Side-chain swaps in a nanobody modeled against holo-[acyl-carrier-protein] synthase

Target, holo-[acyl-carrier-protein] synthase from Eubacteriales (possibly a single domain): MLYTGIDLTEIDRIRRAARNPRFVTRVFSAEEQAYFAGQKDPFPSMAACFAAKEAFSKALGTGVRGFKLAEVSVVHDAFGAPRLRLSGAAAQRAEERGILELSLSLTHTDALAAAVVVAIGRPGLQEGV

Starting nanobody (VHH): QVQLQESGGGLVQTGGSLRLSCKASGRTSNLIIMAWSRQAPGKQREFVASIILSSGRAYYSGSVKGRFTVSRDNAKETVYLQMNDLKPEDSAVYYCAAAKYYWSLIRVDGYDYWGRGTQVTVSS

The predicted pose of the binder on its target:
Amino acid sequence: MLYTGIDLTEIDRIRRAARNPRFVTRVFSAEEQAYFAGQKDPFPSMAACFAAKEAFSKALGTGVRGFKLAEVSVVHDAFGAPRLRLSGAAAQRAEERGILELSLSLTHTDALAAAVVVAIGRPGLQEGV
Amino acid sequence: QVQLQESGGGLVQTGGSLRLSCKASGRTSNLIIMAWSRQAPGKQREFVASIILSSGRAYYSGSVKGRFTVSRDNAKETVYLQMNDLKPEDSAVYYCAAAKYYWSLIRVDGYDYWGRGTQVTVSS
């Protein structure tokens, strides 16, 4: 089973929301917050990470109900490629769908960030690949 | 920080059985997945089996399904790999792995922690 989700997020929307520090701490994981702290202008990356969380929600058909957005974390592998890490209720949702692999792609312009999530799952899977 | 320690490797004849153990220590409460991979000389490390610690749901590569069983003992913070009907192509270093995050259940590049490995050798 192939699951897909896409989201577009305005960077200015994120810039305005981030004026409230509770937005940042509630929406982003500690790993994401550390990544932003190393950037001169973090808002394009913040918007991309927010779009990734929304794209994940759309891909699995869950919306934001039942898990925290910080539980869907954008991380970077040894080659710098973005990956999703799931924890808590978000990880449980992926298990319920039998998700075996998640893939993430990010891009942005000066105004918009975009994220695409693709997931591969096997309905009813408990044992084999 | 999590440390993983494998044990139970050794030499066994074709058709034989071995049971591997992996004990996790350190900050283990955040672990969601433990897994086994293997690497034969000159080959890439490959996925063998994984288990979700909360549910006990297990996943197997096609090459080992029906012969290998992964299990857990959460009280001992230990995962086991029961390997039956062993073949020479199963000879490899077997690595334990663990993850705090759900990235991939079946890809070796999705795990956060790795053990040092234990050698399994299956003789003709």
């Amino acid at each position: 089973m192939l699951y897909t989700g896409i989201d577009l997020t305005e960077i200015d929307r994120i810039r305005r929301a981030a004026r409230n520090p509770r937005f940042v701490t509630r929406v982003f994981s500690a790993e994401e917050q550390a990544y932003f702290a190393g950037q001169k202008d973090p808002f394009p990356s913040m918007a991309a990470c927010f779009a990734a969380k929304e794209a994940f929600s759309k891909a699995l058909g869950t919306g934001v109900r039942g898990f925290k957005l910080a539980e869907v974390s954008v991380v970077h592998d040894a080659f710098g490629a973005p990956r999703l890490r799931l924890s808590g209720a978000a990880a449980q949702r992926a298990e319920e769908r039998g998700i075996l692999e998640l893939s993430l792609s990010l891009t942005h312009t000066d105004a918009l960030a975009a994220a695409v999530v693709v997931a591969i799952g096997r309905p009813g899977l408990q044992e084999g690949v | 920080q999590v440390q993983l320690q494998e044990s139970g490797g050794g030499l066994v004849q074709t058709g034989g059985s071995l049971r591997l153990s992996c004990k996790a220590s350190g900050r283990t409460s955040n672990l969601i997945i433990m897994a086994w991979s293997r690497q034969a000389p000159g080959k890439q490390r490959e996925f063998v089996a994984s288990i979700i610690l909360s549910s006990g749901r297990a996943y197997y590569s096609g090459s080992v399904k029906g012969r290998f069983t992964v299990s857990r003992d959460n009280a001992k913070e230990t995962v086991y790999l029961q390997m039956n009907d062993l073949k020479p192509e199963d000879s490899a270093v077997y690595y334990c792995a663990a993850a705090k995050y759900y990235w991939s259940l079946i890809r070796v590049d999705g795990y956060d922690y790795w053990g040092r490995g234990t050698q399994v050798t299956v003789s003709s």

The site comprised target strand residues Arg83 to Leu86 and Leu100 to Leu102, the helix carrying Ala91, Ala94 and Glu95, and the C-terminal stretch. The binder's CDR3 lay against the strands and helix, while CDR2 reached the helix and C-terminal stretch. Numbering is sequential along each chain, not by an antibody scheme.

All structures and binding changes were computed predictions, not measurements. Every swap was made in the binder, and each trial was compared with the template, the best design up to that point.

In trial 1, Tyr59Arg was expected to bind the target more weakly than the template. The CDR2 tyrosine had rested on target Leu100 and Leu125, whereas the variant could not be placed reliably. A positive charge may have been unwelcome beside these leucines.

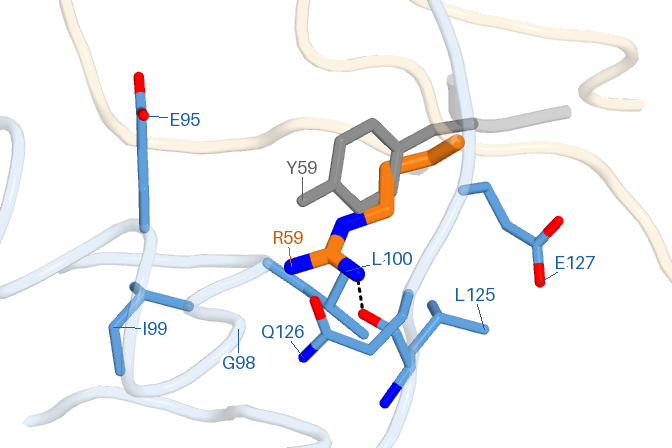
Tyr59Arg near target Leu100 and Leu125, with the old side chain in gray, the new one in orange and target residues in blue. These views use one predicted model apiece and draw its polar contacts as dashes; a bond that most other predictions lack is treated as absent in the text.

In trial 2, Ile106Thr left predicted engagement of the target about the same. The CDR3 isoleucine had touched target Leu100, and the smaller, polar threonine found no lasting partner. Binder Arg57 left target Gln126 and gained a hydrogen bond to the backbone of target Glu95. The isoleucine's contact appeared dispensable or compensated, but the swap was not kept.

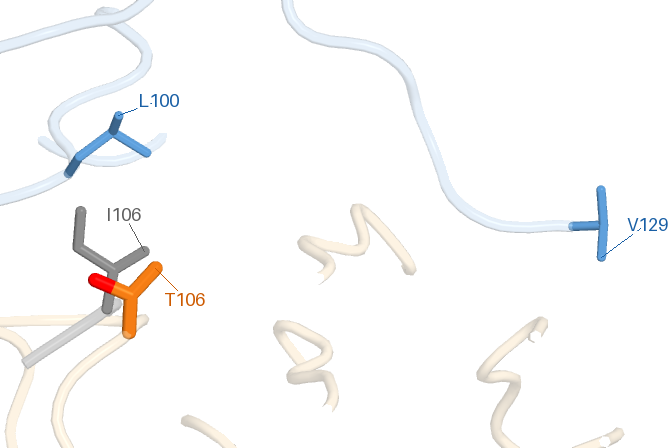
Ile106Thr with target Leu100 and Val129.

In trial 3, Tyr101Lys pushed predicted binding downward. The CDR3 ring had lain across target Arg85, Leu86 and Ser87, and no dependable complex emerged with lysine. Removing a flat packing surface while bringing a positive charge toward that arginine was a plausible cause.

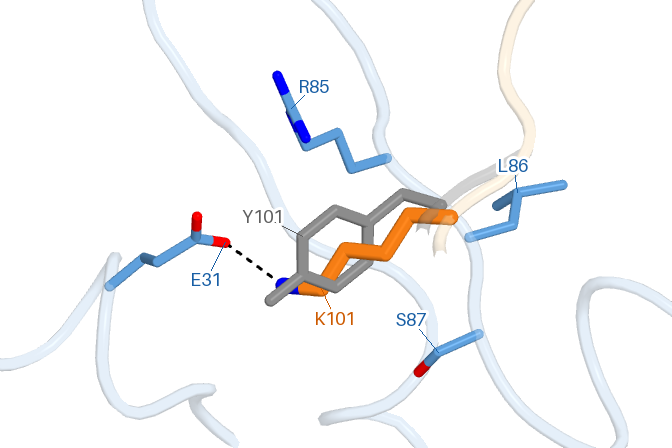
Tyr101Lys with target Glu31, Arg85, Leu86 and Ser87.

In trial 4, the calculations indicated that Ser104Leu disfavored complex formation. The CDR3 serine had only grazed target Leu100 and Glu101, yet the leucine variant had no well-defined placement. A lightly contacting residue may still sit where there is little room for a branched side chain.

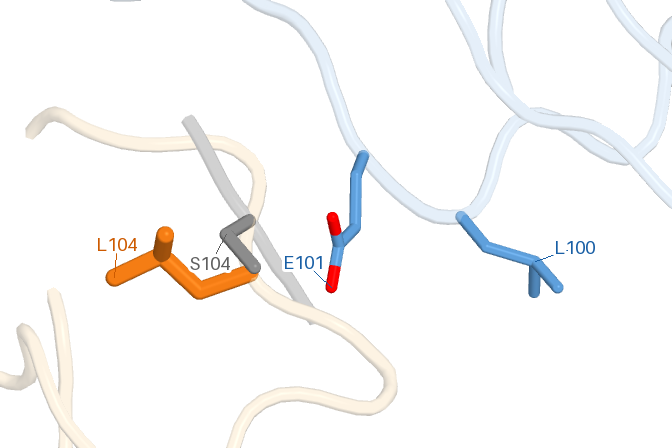
Ser104Leu with target Leu100 and Glu101.

In trial 5, once Ser104Trp was introduced, the predicted interaction weakened. Exchanging the same lightly contacting serine for an indole also left the binder's position uncertain. Both results suggested that bulk was poorly tolerated against this target strand.

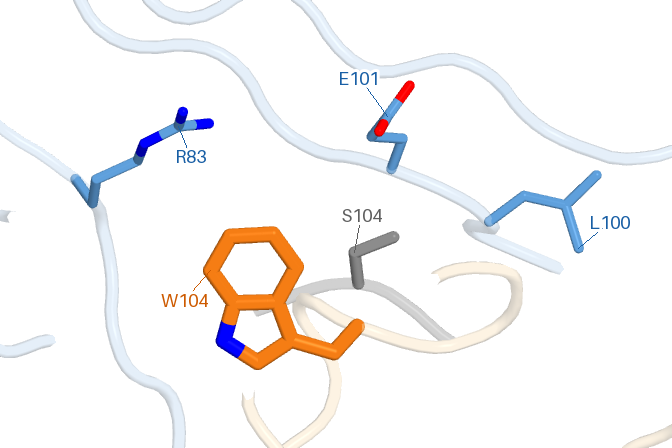
Ser104Trp with target Arg83, Leu100 and Glu101.

In trial 6, modeling suggested that Arg57Leu + Ala58Gln + Lys100His loosened binding. Binder Arg57 had hydrogen-bonded to the backbone of target Leu125 and leaned on target Gln126. Binder Ala58 had paired its backbone with that of target Glu127, and binder Lys100 had brushed target Leu86 and Ser87. The variant gave no trustworthy arrangement, and no single swap could be held responsible.

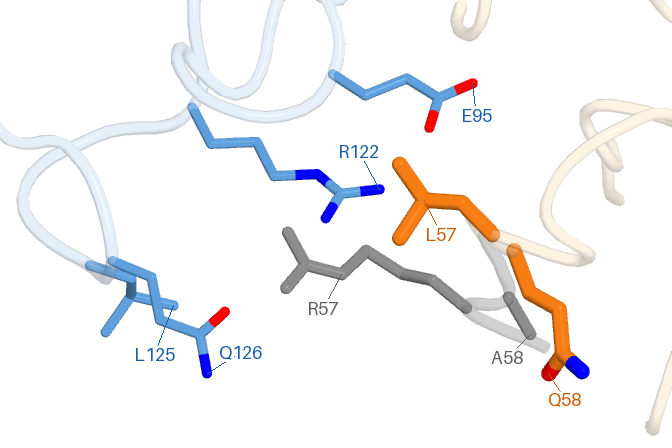
Arg57Leu and Ala58Gln with target Glu95, Arg122, Leu125 and Gln126.

In trial 7, Trp103Arg was expected to bind more tightly, and it became the template. The CDR3 tryptophan had covered target Arg83 and Arg85. The arginine lay against target Arg83 despite their like charges and formed a backbone hydrogen bond with target Leu102. Binder Tyr102 added a backbone bond to target Leu84 and packing on target Leu102, while binder Arg57 lost target Gln126. Shedding the broad indole may have let the loop pair better with the target strands, outweighing the repulsion.

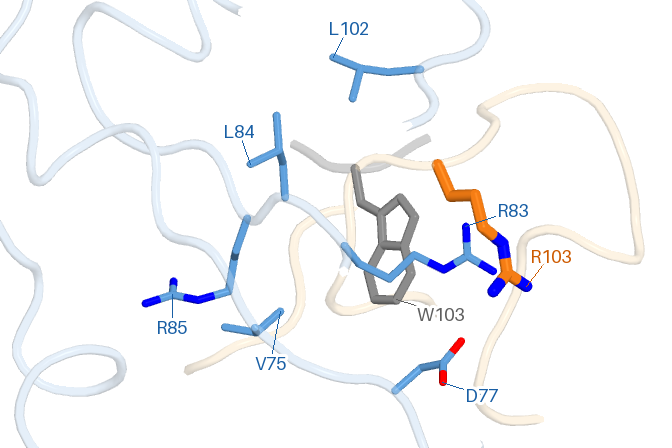
Trp103Arg with target Asp77, Arg83, Leu84, Arg85 and Leu102.

In trial 8, Arg103Ile intensified predicted engagement and was carried forward. The binder shifted, and isoleucine settled against target Arg85, giving up the backbone bond to target Leu102 but ending the like-charge approach to target Arg83. Binder Tyr101 left target Val75, Asp77 and Arg83 to pack on target Leu86 and hydrogen-bond to target Glu31, and binder Arg57 came to rest on target Leu125. A compact, uncharged side chain seemed to suit this arginine-lined surface, though the shift complicated attribution.

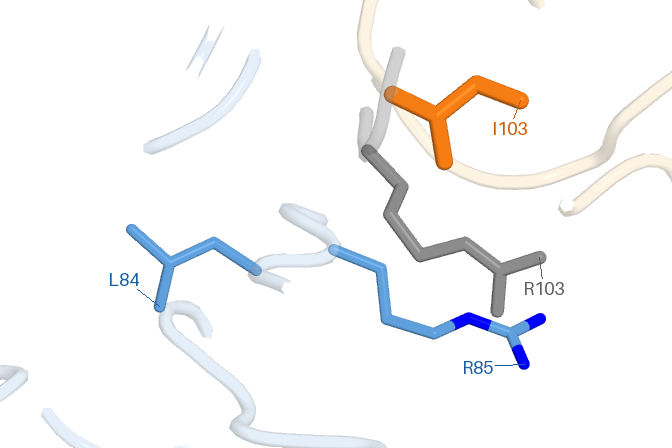
Arg103Ile with target Leu84 and Arg85, the old binder superimposed on the new pose.

In trial 9, Tyr101Leu drove predicted binding sharply downward. The tyrosine had combined a hydrogen bond to target Glu31 with packing along target Arg85, Leu86 and Ser87. The variant could not be docked with confidence, perhaps because leucine offered neither a hydroxyl nor a flat ring.

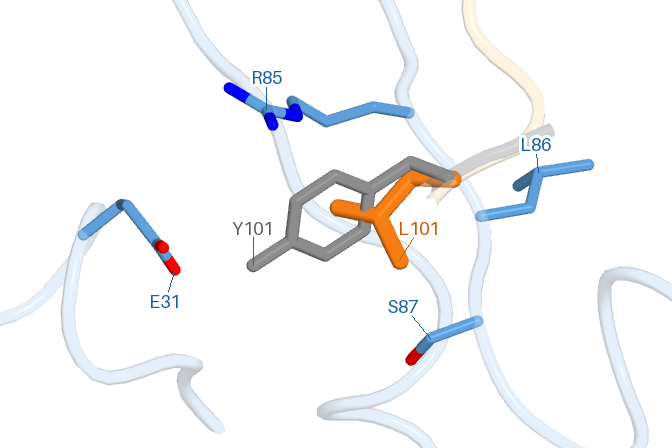
Tyr101Leu with target Glu31, Arg85, Leu86 and Ser87, the variant superimposed on the earlier design's pose.

In trial 10, the calculations indicated that Tyr102Gln strongly disfavored complex formation. This CDR3 tyrosine had nestled among target Leu86, Ala91, Ala94, Glu95 and Ile99, with hydrogen bonds to the backbones of target Leu86 and Ile99. No reliable complex was obtained with glutamine, which was probably too slender and polar for this largely hydrophobic pocket.

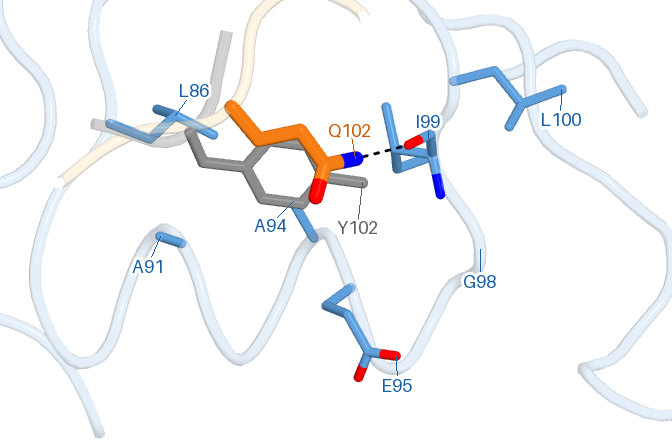
Tyr102Gln with target Leu86, Ala91, Ala94, Glu95 and Ile99.

In trial 11, once Ala58Leu + Tyr102Ile + Ser104Tyr + Asp112Gln was introduced, the predicted interaction weakened greatly, and the binder's placement became uncertain. In the template, binder Ala58 had skimmed the target's tail, Tyr102 had occupied the pocket, Ser104 had hydrogen-bonded to target Glu101 and the backbone of target Leu102, and Asp112 had formed a salt bridge with target Arg85. Losing the ring at 102 and adding bulk at 104 echoed earlier setbacks, but the effects could not be separated.

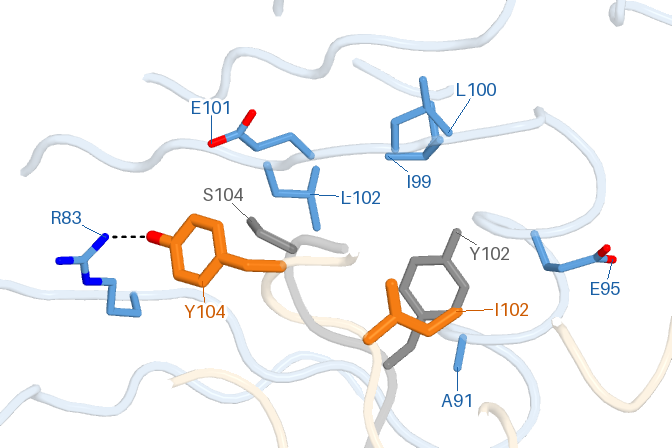
Tyr102Ile and Ser104Tyr with target Ala91, Glu95, Ile99, Leu100, Glu101 and Leu102.

In trial 12, the modeled complex suggested that Ser54Arg loosened binding. The CDR2 serine had hydrogen-bonded to target Glu95, whereas arginine only brushed target Gln92 and Glu95. Binder Ile103 lost its packing on target Arg85, and binder Ser104 moved its hydrogen bond from the backbone of target Leu102 to that of target Leu100. These losses apparently outweighed relief of a like-charge approach between binder Asp109 and target Asp77. On this template, an opposite charge nearby did not yield a salt bridge.

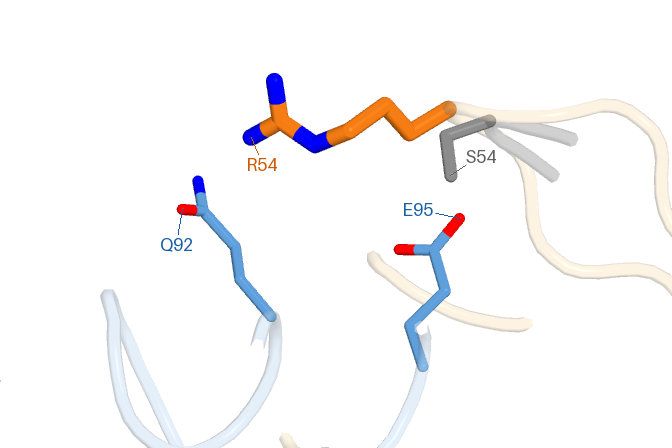
Ser54Arg with target Gln92 and Glu95.

In trial 13, Tyr59Arg + Tyr101Lys + Leu105Ser was expected to bind far more weakly. Binder Tyr59 and Leu105 had both rested on target Leu100, the latter also pairing with its backbone, while binder Tyr101 had engaged target Glu31 and Arg85 to Ser87. No convincing complex formed. The first two swaps had each been unfavorable alone, so the serine's own cost remained unknown.

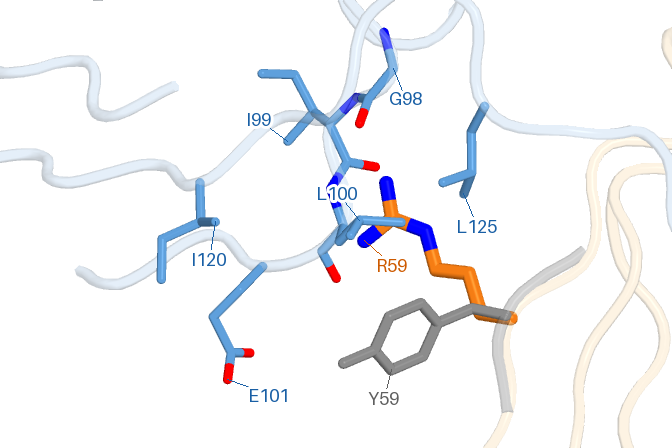
Tyr59Arg with target Leu100 and Leu125, the variant superimposed on the earlier design's pose.

In trial 14, Ser54Arg + Lys100Glu + Tyr102Trp + Leu105Met intensified predicted engagement, and the variant became the template. Binder Arg54 now formed a salt bridge with target Glu95 and lay against target Gln92. Binder Trp102 gave up the tyrosine's contact with target Glu95 and its hydrogen bond to target Ile99, but kept the backbone bond to target Leu86 and extended its packing to target Leu100, Glu101 and Leu102. Binder Met105 preserved the leucine's contacts with target Leu100, and binder position 100 had no lasting partner before or after. Binder Ser104 and Asp109 changed much as in trial 12. Fuller occupation of the pocket was a plausible contributor, although no swap was isolated, and the value of Arg54 may have depended on its companions.

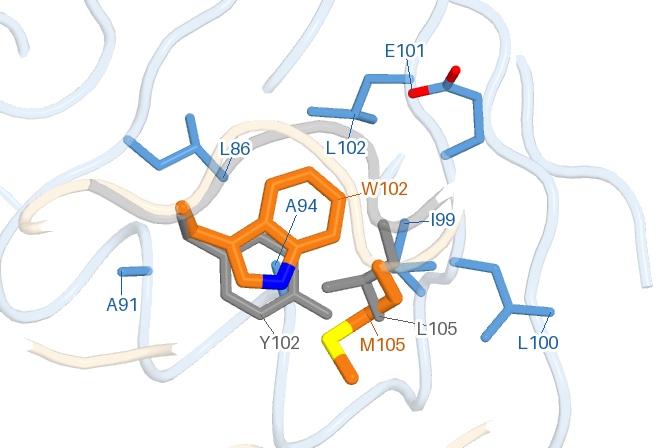
Tyr102Trp and Leu105Met with target Leu86, Ala91, Ala94, Ile99, Leu100, Glu101 and Leu102.

In trial 15, Tyr101Leu, made on the new template, pushed predicted binding downward, less severely than in trial 9. Leucine touched target Arg85, Leu86 and Ser87 just as tyrosine had, so the contacts did not explain the decline. Since this template lacked the hydrogen bond to target Glu31, the ring's shape may itself have mattered.

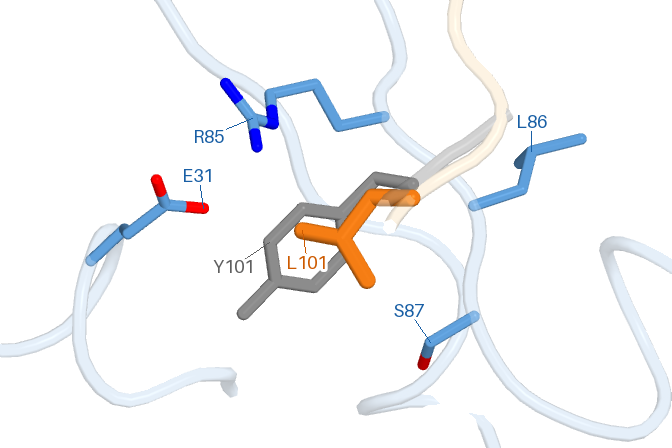
Tyr101Leu with target Glu31, Arg85, Leu86 and Ser87.

In trial 16, the calculations indicated that Ser55Arg + Tyr59Glu + Asp109Glu favored complex formation, and the swaps were retained. Binder Glu59 kept the tyrosine's packing on target Leu100 and added a salt bridge to target Arg122, a neighbor that might also explain why arginine fared poorly at 59. Binder Ile106 gained packing on target Leu100. In contrast, binder Arg55 traded the serine's hydrogen bond to target Glu95 for glancing contact with target Glu95 and Glu96, and binder Glu109 merely brushed target Arg83, with which aspartate had formed a salt bridge. The contacts pointed toward Glu59, but it was not tested alone.

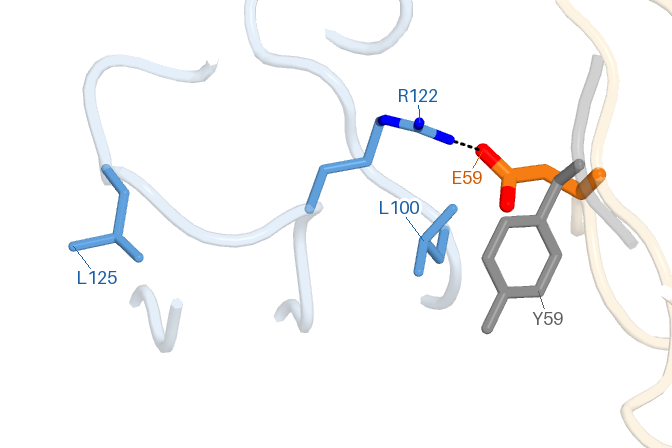
Tyr59Glu with target Leu100, Arg122 and Leu125.

This variant was the best overall, with a confidently modeled interface and predicted binding far above the starting design's. It carried Ser54Arg + Ser55Arg + Tyr59Glu + Lys100Glu + Tyr102Trp + Trp103Ile + Leu105Met + Asp109Glu.

Final sequence: QVQLQESGGGLVQTGGSLRLSCKASGRTSNLIIMAWSRQAPGKQREFVASIILRRGRAEYSGSVKGRFTVSRDNAKETVYLQMNDLKPEDSAVYYCAAAEYWISMIRVEGYDYWGRGTQVTVSS

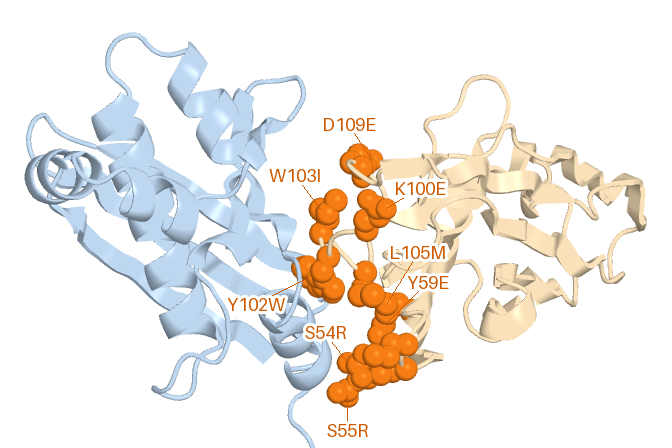
The whole final complex, with the target in pale blue, the binder in pale orange and side chains that differ from the start as orange spheres.

The predictions favored an interface carried by binder positions 101 to 105, with backbone hydrogen bonds to target Leu86 and Leu100. They favored tyrosine at 101 across target Arg85 to Ser87, a large aromatic at 102 in the pocket between helix and strands, and compact, uncharged isoleucine at 103. Position 104 did best as a small, hydrogen-bonding serine, and the better designs kept leucine or methionine at 105 against target Leu100.

Around this core, the best model paired binder Glu59 with target Arg122, binder Arg107 with target Glu101, and binder Arg54 with target Glu95, although Arg54 was unfavorable when introduced alone. The predictions argued against removing the rings at 101 or 102, placing bulky side chains at 104, or putting arginine at 59.